The target is an ArsR family transcriptional regulator from Alphaproteobacteria, and the binder is an antibody Fv. The site is a largely helical surface edged by loops, where hydrophobic side chains lie beside charged ones.

Target sequence: MSQLFDGYSDHFNAEARLIILRALSEEKAGRLNSTMITKVLESFAINRSREYVHTQLRWLETEAQAVILTEAGSVLVAELTQQGEDHLERRAKIEGISSPSRRRA

Starting Fv: VH: QVQLVQSGAEVKKPGASVKVSCKGSGYTFTGYLIHWVRQAPGQRLEWIGEIYSEDGNTRYNQKFKGRVTLTVDISASTAYMELSSLRSEDTAVYYCARREGPISPLDIWGQGTLVTVSS VL: DVVMTQSPLSLPVTPGEPASISCRSSQSLSEWLQSRLFNWYLQKPGQSPQLLIYGASNRASGVPDRFSGSGSGTDFTLKISRVEAEDVGVYYCMQLGASQPTFGQGTKVEIK

Modelled complex:
């Protein structure tokens, strides 16, 4: 039961994508590999496989141009693009990624 | 109007089971997490578990040691919490609450269901 | 488990005066996304909890601007700039960002 993937909502995926972009923006080195991103999602109670993470990362690269991916063996290394940063700063809206909530300075 | 409406109060003996329902209305039930939280008299709120309405994925508070089972009936827009092997310390008001995704708050709560466990 | 500790546990107030409630977590809720899952609830007498503040500082829909939240890391604060009679009840802090959601003990706000 805990491994059922049926019924992934667009909203669920949109929130996971926002988490990924935010994690990248907070990372001092500017990059995270897919194993580290999987652990970030687990800390939000998103119990999904690394295959799920790879699917979201490829979507973020190809459909949103929000990350650049580099293959490193069996993992992907993601780096945030200017377009991804613009979404996080509310300078642009990317369909399929949840909008950042309004933040106080 | 978005609502979560829970089943009525229950009185149980120790060792029995209880099943509390939580029906959503006024919104699209699928795509939401349903959390269960209880409040014993004079005590703080305590998280029981959660279920994702679309895939049935659950997480449980370890304190309940497999005594709790969360389920969903999508066609009825209803979530269920079953708590077995009831003890007197399980006497509490049980709440369901929804959240839209992993970074959303619990925004709508049910009215609560009093479960009383007494010999 | 992350323990949330509220202070004070009882807060008698005079209408029109400010009120402040603190909540401390036993482990740091990191600033980036974990603090976004720090929330405040108000449970009015005889009612279920209602969302007041989410993401440490954002007011939920319909919440008056006299309510404000702040904080990060281990220390979070809810402020009411001018308490009104309708603000009585028990205020709970909550975190959803750690492995298991946890609540504070509650702060009972009442008119003195």
């Amino acid at each position: 039961m805990s491994q059922l993937f049926d019924g992934y909502s667009d909203h669920f995926n949109a929130e996971a994508r926002l988490i990924i972009l935010r994690a990248l923006s907070e990372e001092k080195a500017g990059r995270l590999n897919s194993t580290m991103i999987t652990k970030v999602l687990e800390s939000f109670a998103i119990n999904r496989s690394r295959e799920y993470v790879h699917t979201q990362l490829r979507w973020l690269e190809t459909e949103a141009q929000a990350v650049i991916l580099t293959e490193a063996g069996s993992v992907l290394v993601a780096e945030l693009t200017q377009q991804g940063e613009d979404h996080l700063e509310r300078r642009a809206k990317i369909e399929g990624i949840s909008s950042p909530s309004r933040r106080r300075a | 109007q978005v609502q979560l409406v829970q089943s009525g109060a229950e009185v149980k003996k120790p060792g029995a089971s209880v099943k509390v329902s939580c029906k959503g209305s006024g919104y699209t039930f699928t795509g939401y997490l349903i959390h269960w939280v209880r409040q014993a008299p004079g005590q703080r709120l305590e998280w029981i578990g959660e279920i994702y309405s679309e895939d049935g994925n659950t997480r449980y508070n370890q304190k309940f040691k497999g005594r709790v089972t969360l389920t969903v009936d999508i066609s009825a827009s209803t979530a269920y919490m079953e708590l077995s092997s009831l003890r007197s310390e399980d006497t509490a008001v049980y709440y369901c609450a929804r959240r839209e995704g992993p970074i959303s708050p619990l925004d709508i709560w049910g009215q609560g269901t009093l479960v009383t466990v007494s010999s | 488990d992350v323990v949330m500790t509220q202070s004070p546990l009882s807060l008698p107030v005079t209408p029109g005066e400010p009120a402040s409630i603190s909540c401390r977590s036993s482990q740091s809720l990191s600033e980036w996304l974990q603090s976004r899952l720090f929330n405040w609830y108000l449970q009015k007498p005889g009612q279920s909890p209602q969302l007041l503040i989410y993401g440490a500082s954002n007011r939920a829909s319909g919440v008056p601007d006299r309510f404000s939240g702040s904080g990060s890391g281990t220390d979070f604060t809810l402020k009411i700039s001018r308490v009104e009679a309708e603000d009585v009840g028990v205020y709970y802090c909550m975190q959803l960002g750690a492995s298991q959601p946890t609540f504070g003990q509650g702060t009972k706000v009442e008119i003195k």

HC and LC mark the binder's heavy and light chains, each numbered sequentially rather than by an antibody scheme. All structures and outcomes here are computed predictions, with no laboratory measurement behind them.

In the starting design, the first baseline, HC Pro102 and Ile103 of CDR-H3 together cover target Phe12, Glu15, Ile19, Phe44 and Ile46. From CDR-L1, LC Trp32, Leu33 and Leu37 gather around target Phe44.

## Candidate 1: HC 31 and 52

Computationally, the binder carrying HC Gly31→Arg and HC Tyr52→Leu binds far less favorably than the baseline. HC Tyr52 in CDR-H2 normally rests against target Phe12, while HC Gly31 in CDR-H1 grazes target Ser9. The variant has no reliable pose. Losing the aromatic pairing or crowding the target loop with arginine could each be responsible.

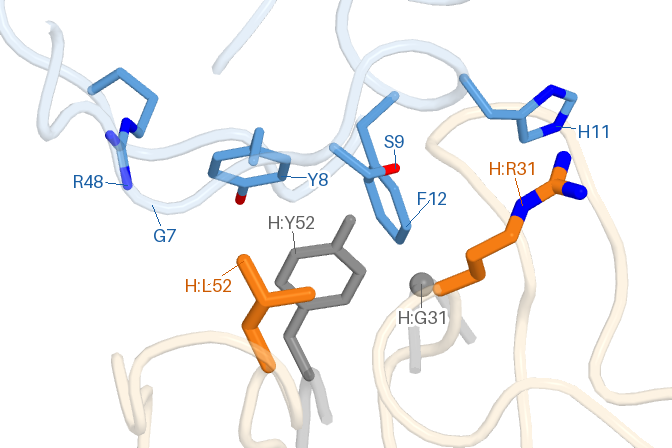
HC Tyr52→Leu and Gly31→Arg near target Ser9 and Phe12, with old side chains gray, new ones orange and target residues blue. Dashes in these pictures mark polar contacts in a single prediction; the description keeps to bonds found in a majority of the models.

## Candidate 2: HC 104

HC Ser104→Tyr is expected to weaken the complex greatly. The small CDR-H3 serine hydrogen-bonds to target Glu15, and with tyrosine the binder cannot be placed confidently. Tyrosine also has a hydroxyl, but its ring probably holds that group too far out to make the same bond.

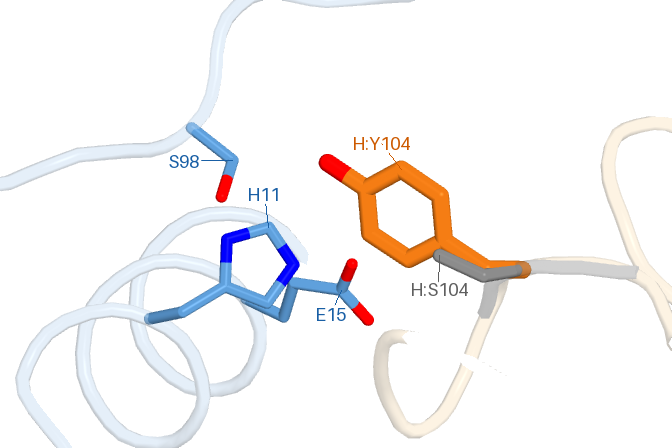
HC Ser104→Tyr laid onto the baseline pose, beside target His11, Glu15 and Ser98.

## Candidate 3: HC 55 and 102

For HC Asp55→Arg with HC Pro102→Lys, the prediction is a large regression from the baseline. HC Asp55 forms a salt bridge with target Arg48, and HC Pro102 nestles among target Phe12, Glu15, Ile19 and Ile46. No dependable pose emerges afterward. Charge repulsion and a lysine in a mostly hydrophobic patch are both plausible costs.

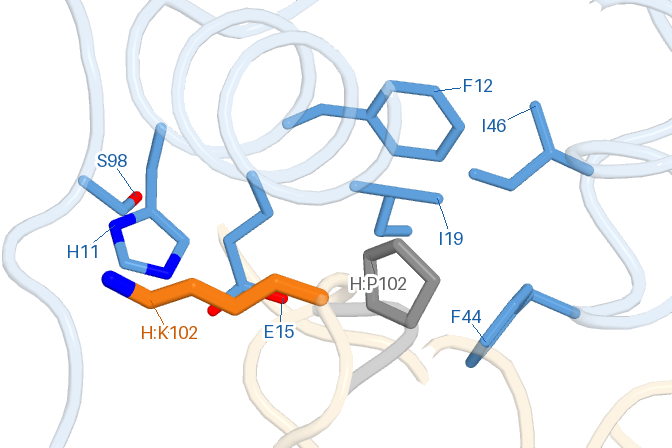
HC Pro102→Lys laid onto the baseline pose, among target Phe12, Glu15, Ile19 and Ile46.

## Candidate 4: LC 37

Judged against the baseline, LC Leu37→Tyr confers sharply diminished predicted binding. The leucine lies against target Phe44, whereas the tyrosine variant finds no convincing placement. A longer, rigid side chain with a polar tip may fit poorly beside that ring.

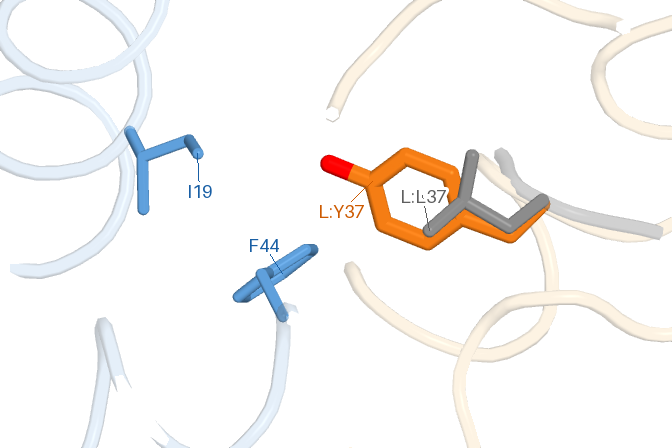
LC Leu37→Tyr laid onto the baseline pose, with target Ile19 and Phe44.

## Candidate 5: HC 102 and 103

The variant with HC Pro102→Leu and HC Ile103→Phe falls far below the baseline in modelled binding. Both original residues contact target Ile19, and the HC Ile103 backbone hydrogen-bonds to target Glu15. The replacements are hydrophobic, yet the pose becomes uncertain, suggesting that size and loop shape matter here.

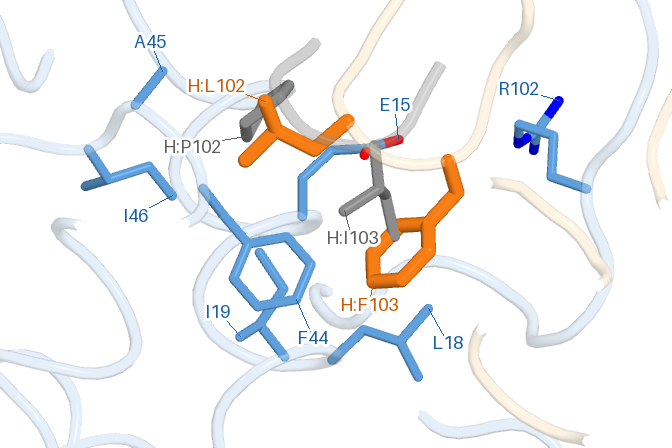
HC Pro102→Leu and Ile103→Phe with target Glu15, Ile19, Phe44 and Ile46.

## Candidate 6: HC 54 and 57

With HC Glu54→Tyr and HC Asn57→Lys, interaction with the target is predicted to be essentially unaffected. HC position 54 only skims the target's N-terminal region with either residue. HC Lys57 gains a hydrogen bond to the backbone of target Asn47 but approaches the like charge of target Arg48, so the effects may cancel. Neither substitution is kept.

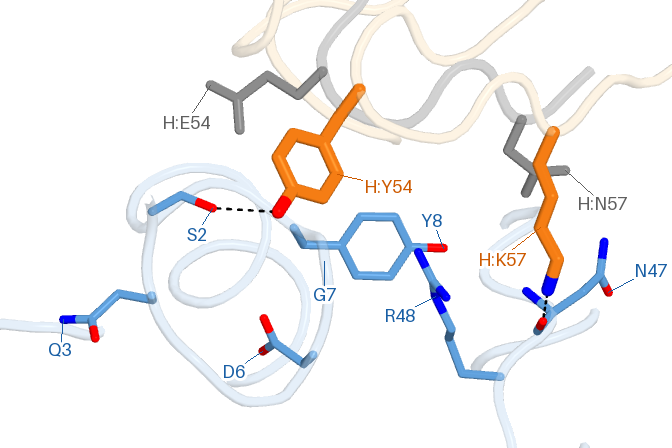
HC Glu54→Tyr and Asn57→Lys with target Ser2, Gln3, Gly7, Asn47 and Arg48.

## Candidate 7: HC 55

Computationally, the binder carrying HC Asp55→Trp binds comparably to the baseline. The salt bridge to target Arg48 gives way to packing against target Phe12, in a different pose. Aromatic contact may compensate for the lost charge pair, although the shift clouds the comparison. The aspartate stays.

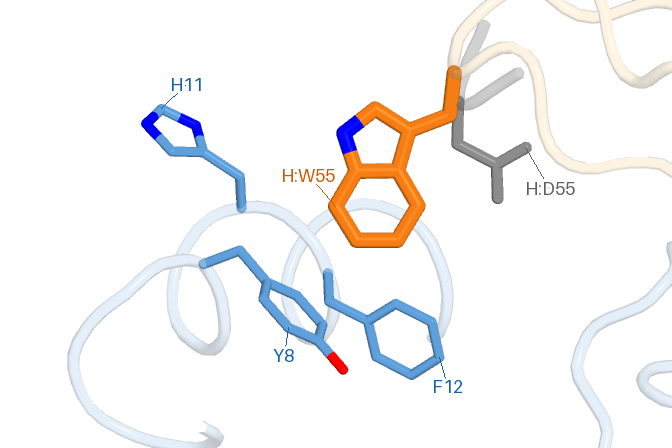
HC Asp55→Trp near target Tyr8, His11 and Phe12, with the old binder laid onto the new pose.

## Candidate 8: HC 104 and LC 36

HC Ser104→Arg with LC Arg36→Asn is expected to weaken the complex severely. The original residues hydrogen-bond to target Glu15 and Ser101, respectively, and the variant lacks a trustworthy pose. Arginine could in principle pair with the glutamate, but like tyrosine it may be too large. The LC substitution's share is unknown.

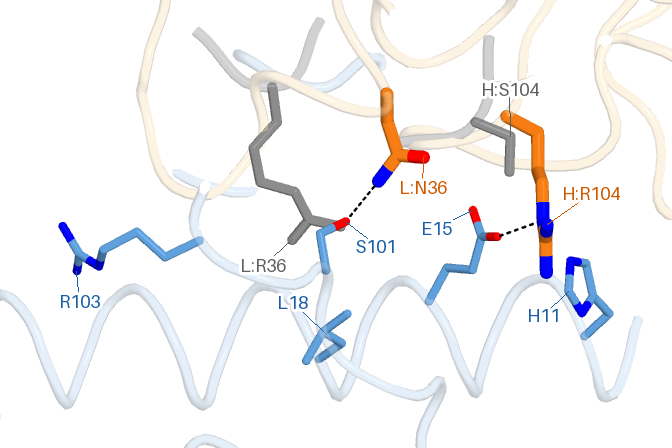
HC Ser104→Arg and LC Arg36→Asn with target His11, Glu15 and Ser101.

## Candidate 9: LC 36

Judged against the baseline, LC Arg36→Met confers greatly improved predicted binding. This CDR-L1 position trades a hydrogen bond to target Ser101 for packing against target Phe44. Flexible, uncharged methionine plausibly extends the hydrophobic cluster around that ring, which seems worth more than a polar link to a loop. This design becomes the baseline.

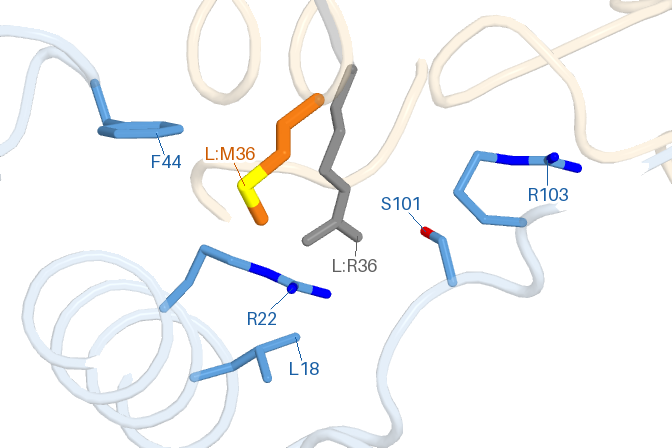
LC Arg36→Met with target Arg22, Phe44 and Ser101.

## Candidate 10: HC 103

The HC Ile103→Tyr variant badly underperforms the baseline in computed binding. Isoleucine fits against target Glu15, Ile19 and Phe44, and tyrosine leaves the placement unresolved. Together with the earlier phenylalanine variant, this suggests a space suited to a branched aliphatic group and too tight for a ring.

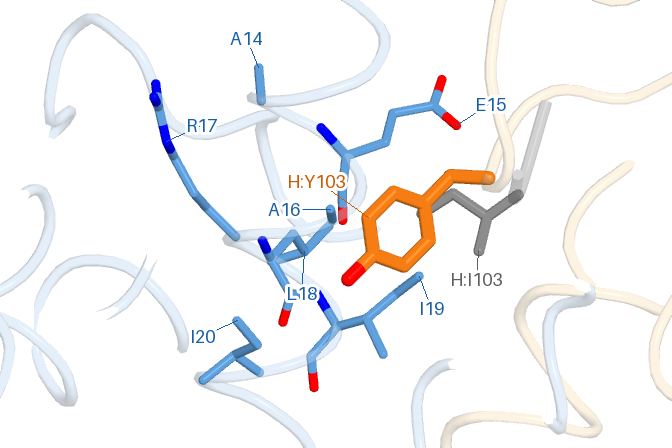
HC Ile103→Tyr laid onto the baseline pose, against target Glu15, Leu18 and Ile19.

## Candidate 11: HC 59 and LC 37

For HC Arg59→Phe with LC Leu37→Ile, the prediction is a regression from the baseline. HC Arg59 leans on target Ala45, while phenylalanine makes no consistent contact. LC Ile37 still meets target Phe44, but LC Met36 loses that ring and HC Tyr52 loses target Phe12. Either substitution could be loosening the surrounding packing.

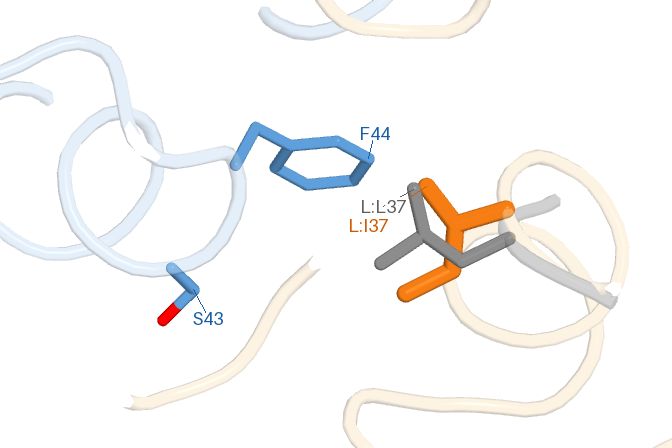
LC Leu37→Ile beside target Ser43 and Phe44.

## Candidate 12: HC 31

With HC Gly31→Ala, interaction with the target is predicted to be disfavored. Both residues merely brush target Ser9, so the local contact does not explain the result. HC Tyr52 does lose its packing against target Phe12, perhaps because the loop adjusts to the added methyl group.

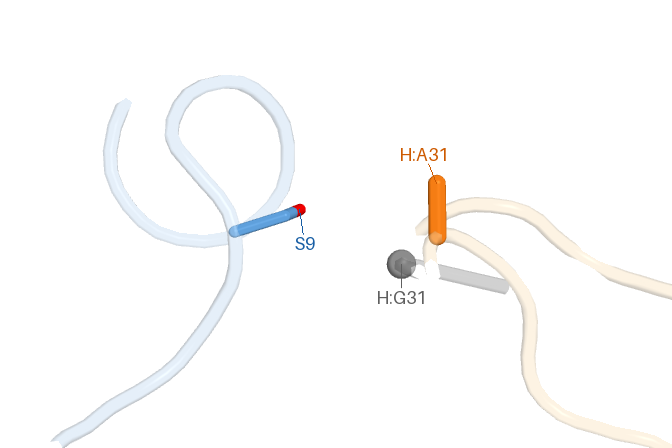
HC Gly31→Ala beside target Ser9.

## Candidate 13: HC 100 and LC 34

Computationally, the binder carrying HC Glu100→Arg and LC Gln34→Leu binds more favorably than the baseline. HC position 100 lies against target His11 with either charge, and LC position 34 has no persistent target contact before or after. The gains appear elsewhere: HC Ile103 reaches target Leu18, and LC Ala98 in CDR-L3 reaches target Ala45. The effect looks indirect and cannot be assigned to either substitution. Both carry forward.

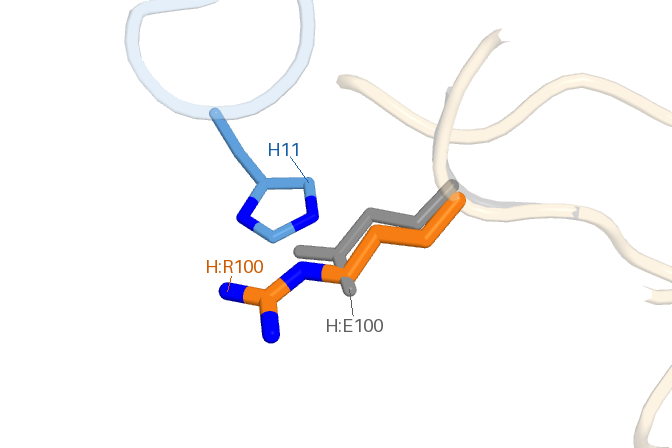
HC Glu100→Arg beside target His11.

## Candidate 14: HC 100 and LC 33

The reversion HC Arg100→Glu with LC Leu33→Ile is expected to strengthen the complex. Glutamate keeps the contact with target His11, and isoleucine touches target Ser43 and Phe44 just as the baseline leucine does, so the contacts leave the gain unexplained. This becomes the baseline. It differs from candidate 9 only by LC Ile33 and Leu34, so that pair helps without arginine at HC position 100.

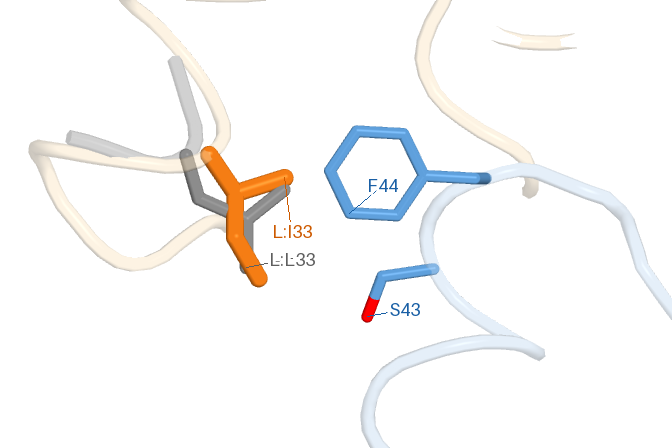
LC Leu33→Ile beside target Ser43 and Phe44.

## Candidate 15: HC 59 and LC 37

The variant with HC Arg59→Phe and LC Leu37→Phe trails the baseline by a wide margin in predicted binding. LC Phe37 reaches target Ile19 as well as Phe44, but HC Ile103 loses target Phe44, and LC Trp32 loses target Ala23 and Val40. The larger ring may displace its neighbors. HC Phe59 also gives up target Ala45 and only grazes target Asn47, so the cause may be shared.

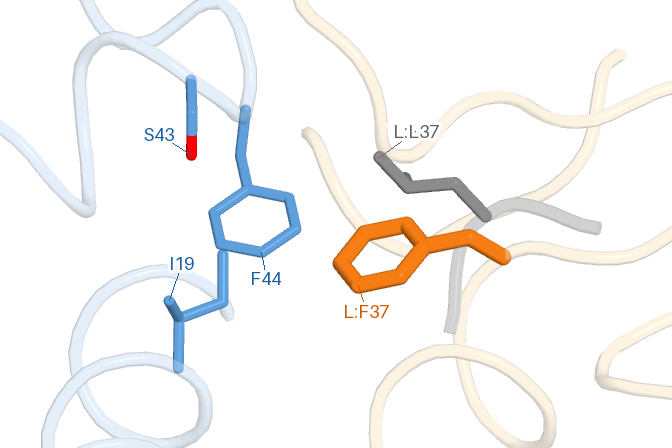
LC Leu37→Phe with target Ile19, Ser43 and Phe44.

## Candidate 16: HC 59 and 101

With HC Arg59→Lys and HC Gly101→Ser, interaction with the target is predicted to be strongly disfavored. Where glycine hardly meets target Phe12 and Glu15, serine presses against both and hydrogen-bonds to the glutamate. However, HC Tyr52 loses target Phe12 and its bond to the target Ser9 backbone, and HC Pro102 loses target Glu15. The serine may crowd out better contacts, though HC Lys59 also sits more loosely on target Ala45.

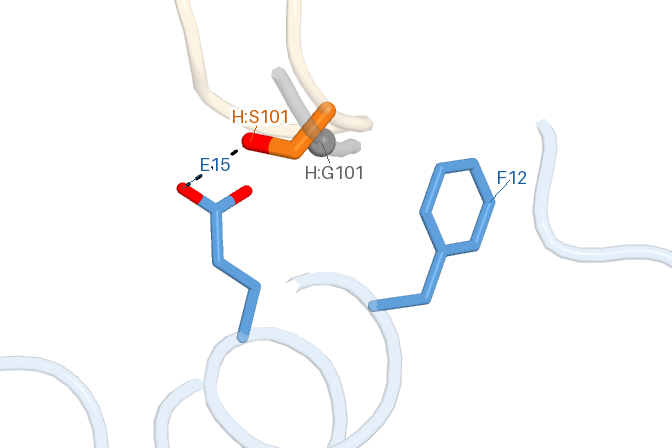
HC Gly101→Ser beside target Phe12 and Glu15.

## The resulting design

Candidate 14 is the best overall, carrying LC Leu33→Ile, Gln34→Leu and Arg36→Met with the starting HC. Its modelled interface is confident, and its predicted binding is far better than the start's.

Final Fv: VH: QVQLVQSGAEVKKPGASVKVSCKGSGYTFTGYLIHWVRQAPGQRLEWIGEIYSEDGNTRYNQKFKGRVTLTVDISASTAYMELSSLRSEDTAVYYCARREGPISPLDIWGQGTLVTVSS VL: DVVMTQSPLSLPVTPGEPASISCRSSQSLSEWILSMLFNWYLQKPGQSPQLLIYGASNRASGVPDRFSGSGSGTDFTLKISRVEAEDVGVYYCMQLGASQPTFGQGTKVEIK

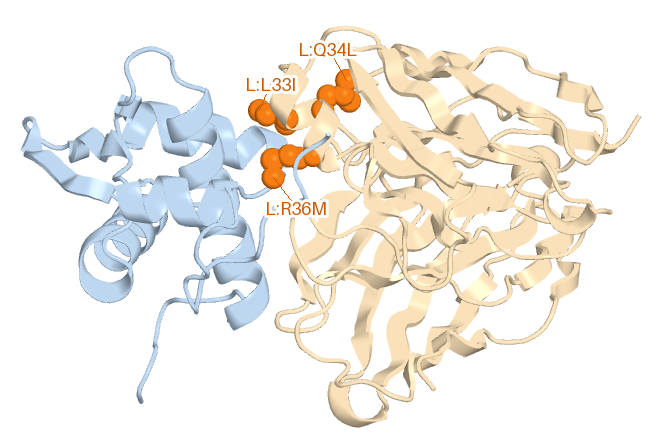
The whole final complex, with the target pale blue, the binder pale orange and side chains that differ from the start as orange spheres.

The predictions favor a hydrophobic collar around target Phe44: aromatic LC Trp32, aliphatic LC Ile33 and Leu37, and flexible LC Met36, the clearest single gain. Over target Glu15 and Ile19, they favor a compact CDR-H3 with HC Gly101, Pro102 and Ile103, plus the small hydroxyl of HC Ser104 to bond with the glutamate.

They also favor keeping the HC Tyr52 ring on target Phe12, glycine at HC position 31, and probably HC Arg59 on target Ala45, although that arginine is never changed alone. HC positions 54, 55, 57 and 100 appear to tolerate some change. The main thing to avoid is added bulk, especially aromatic rings, at HC positions 103 and 104 and LC position 37.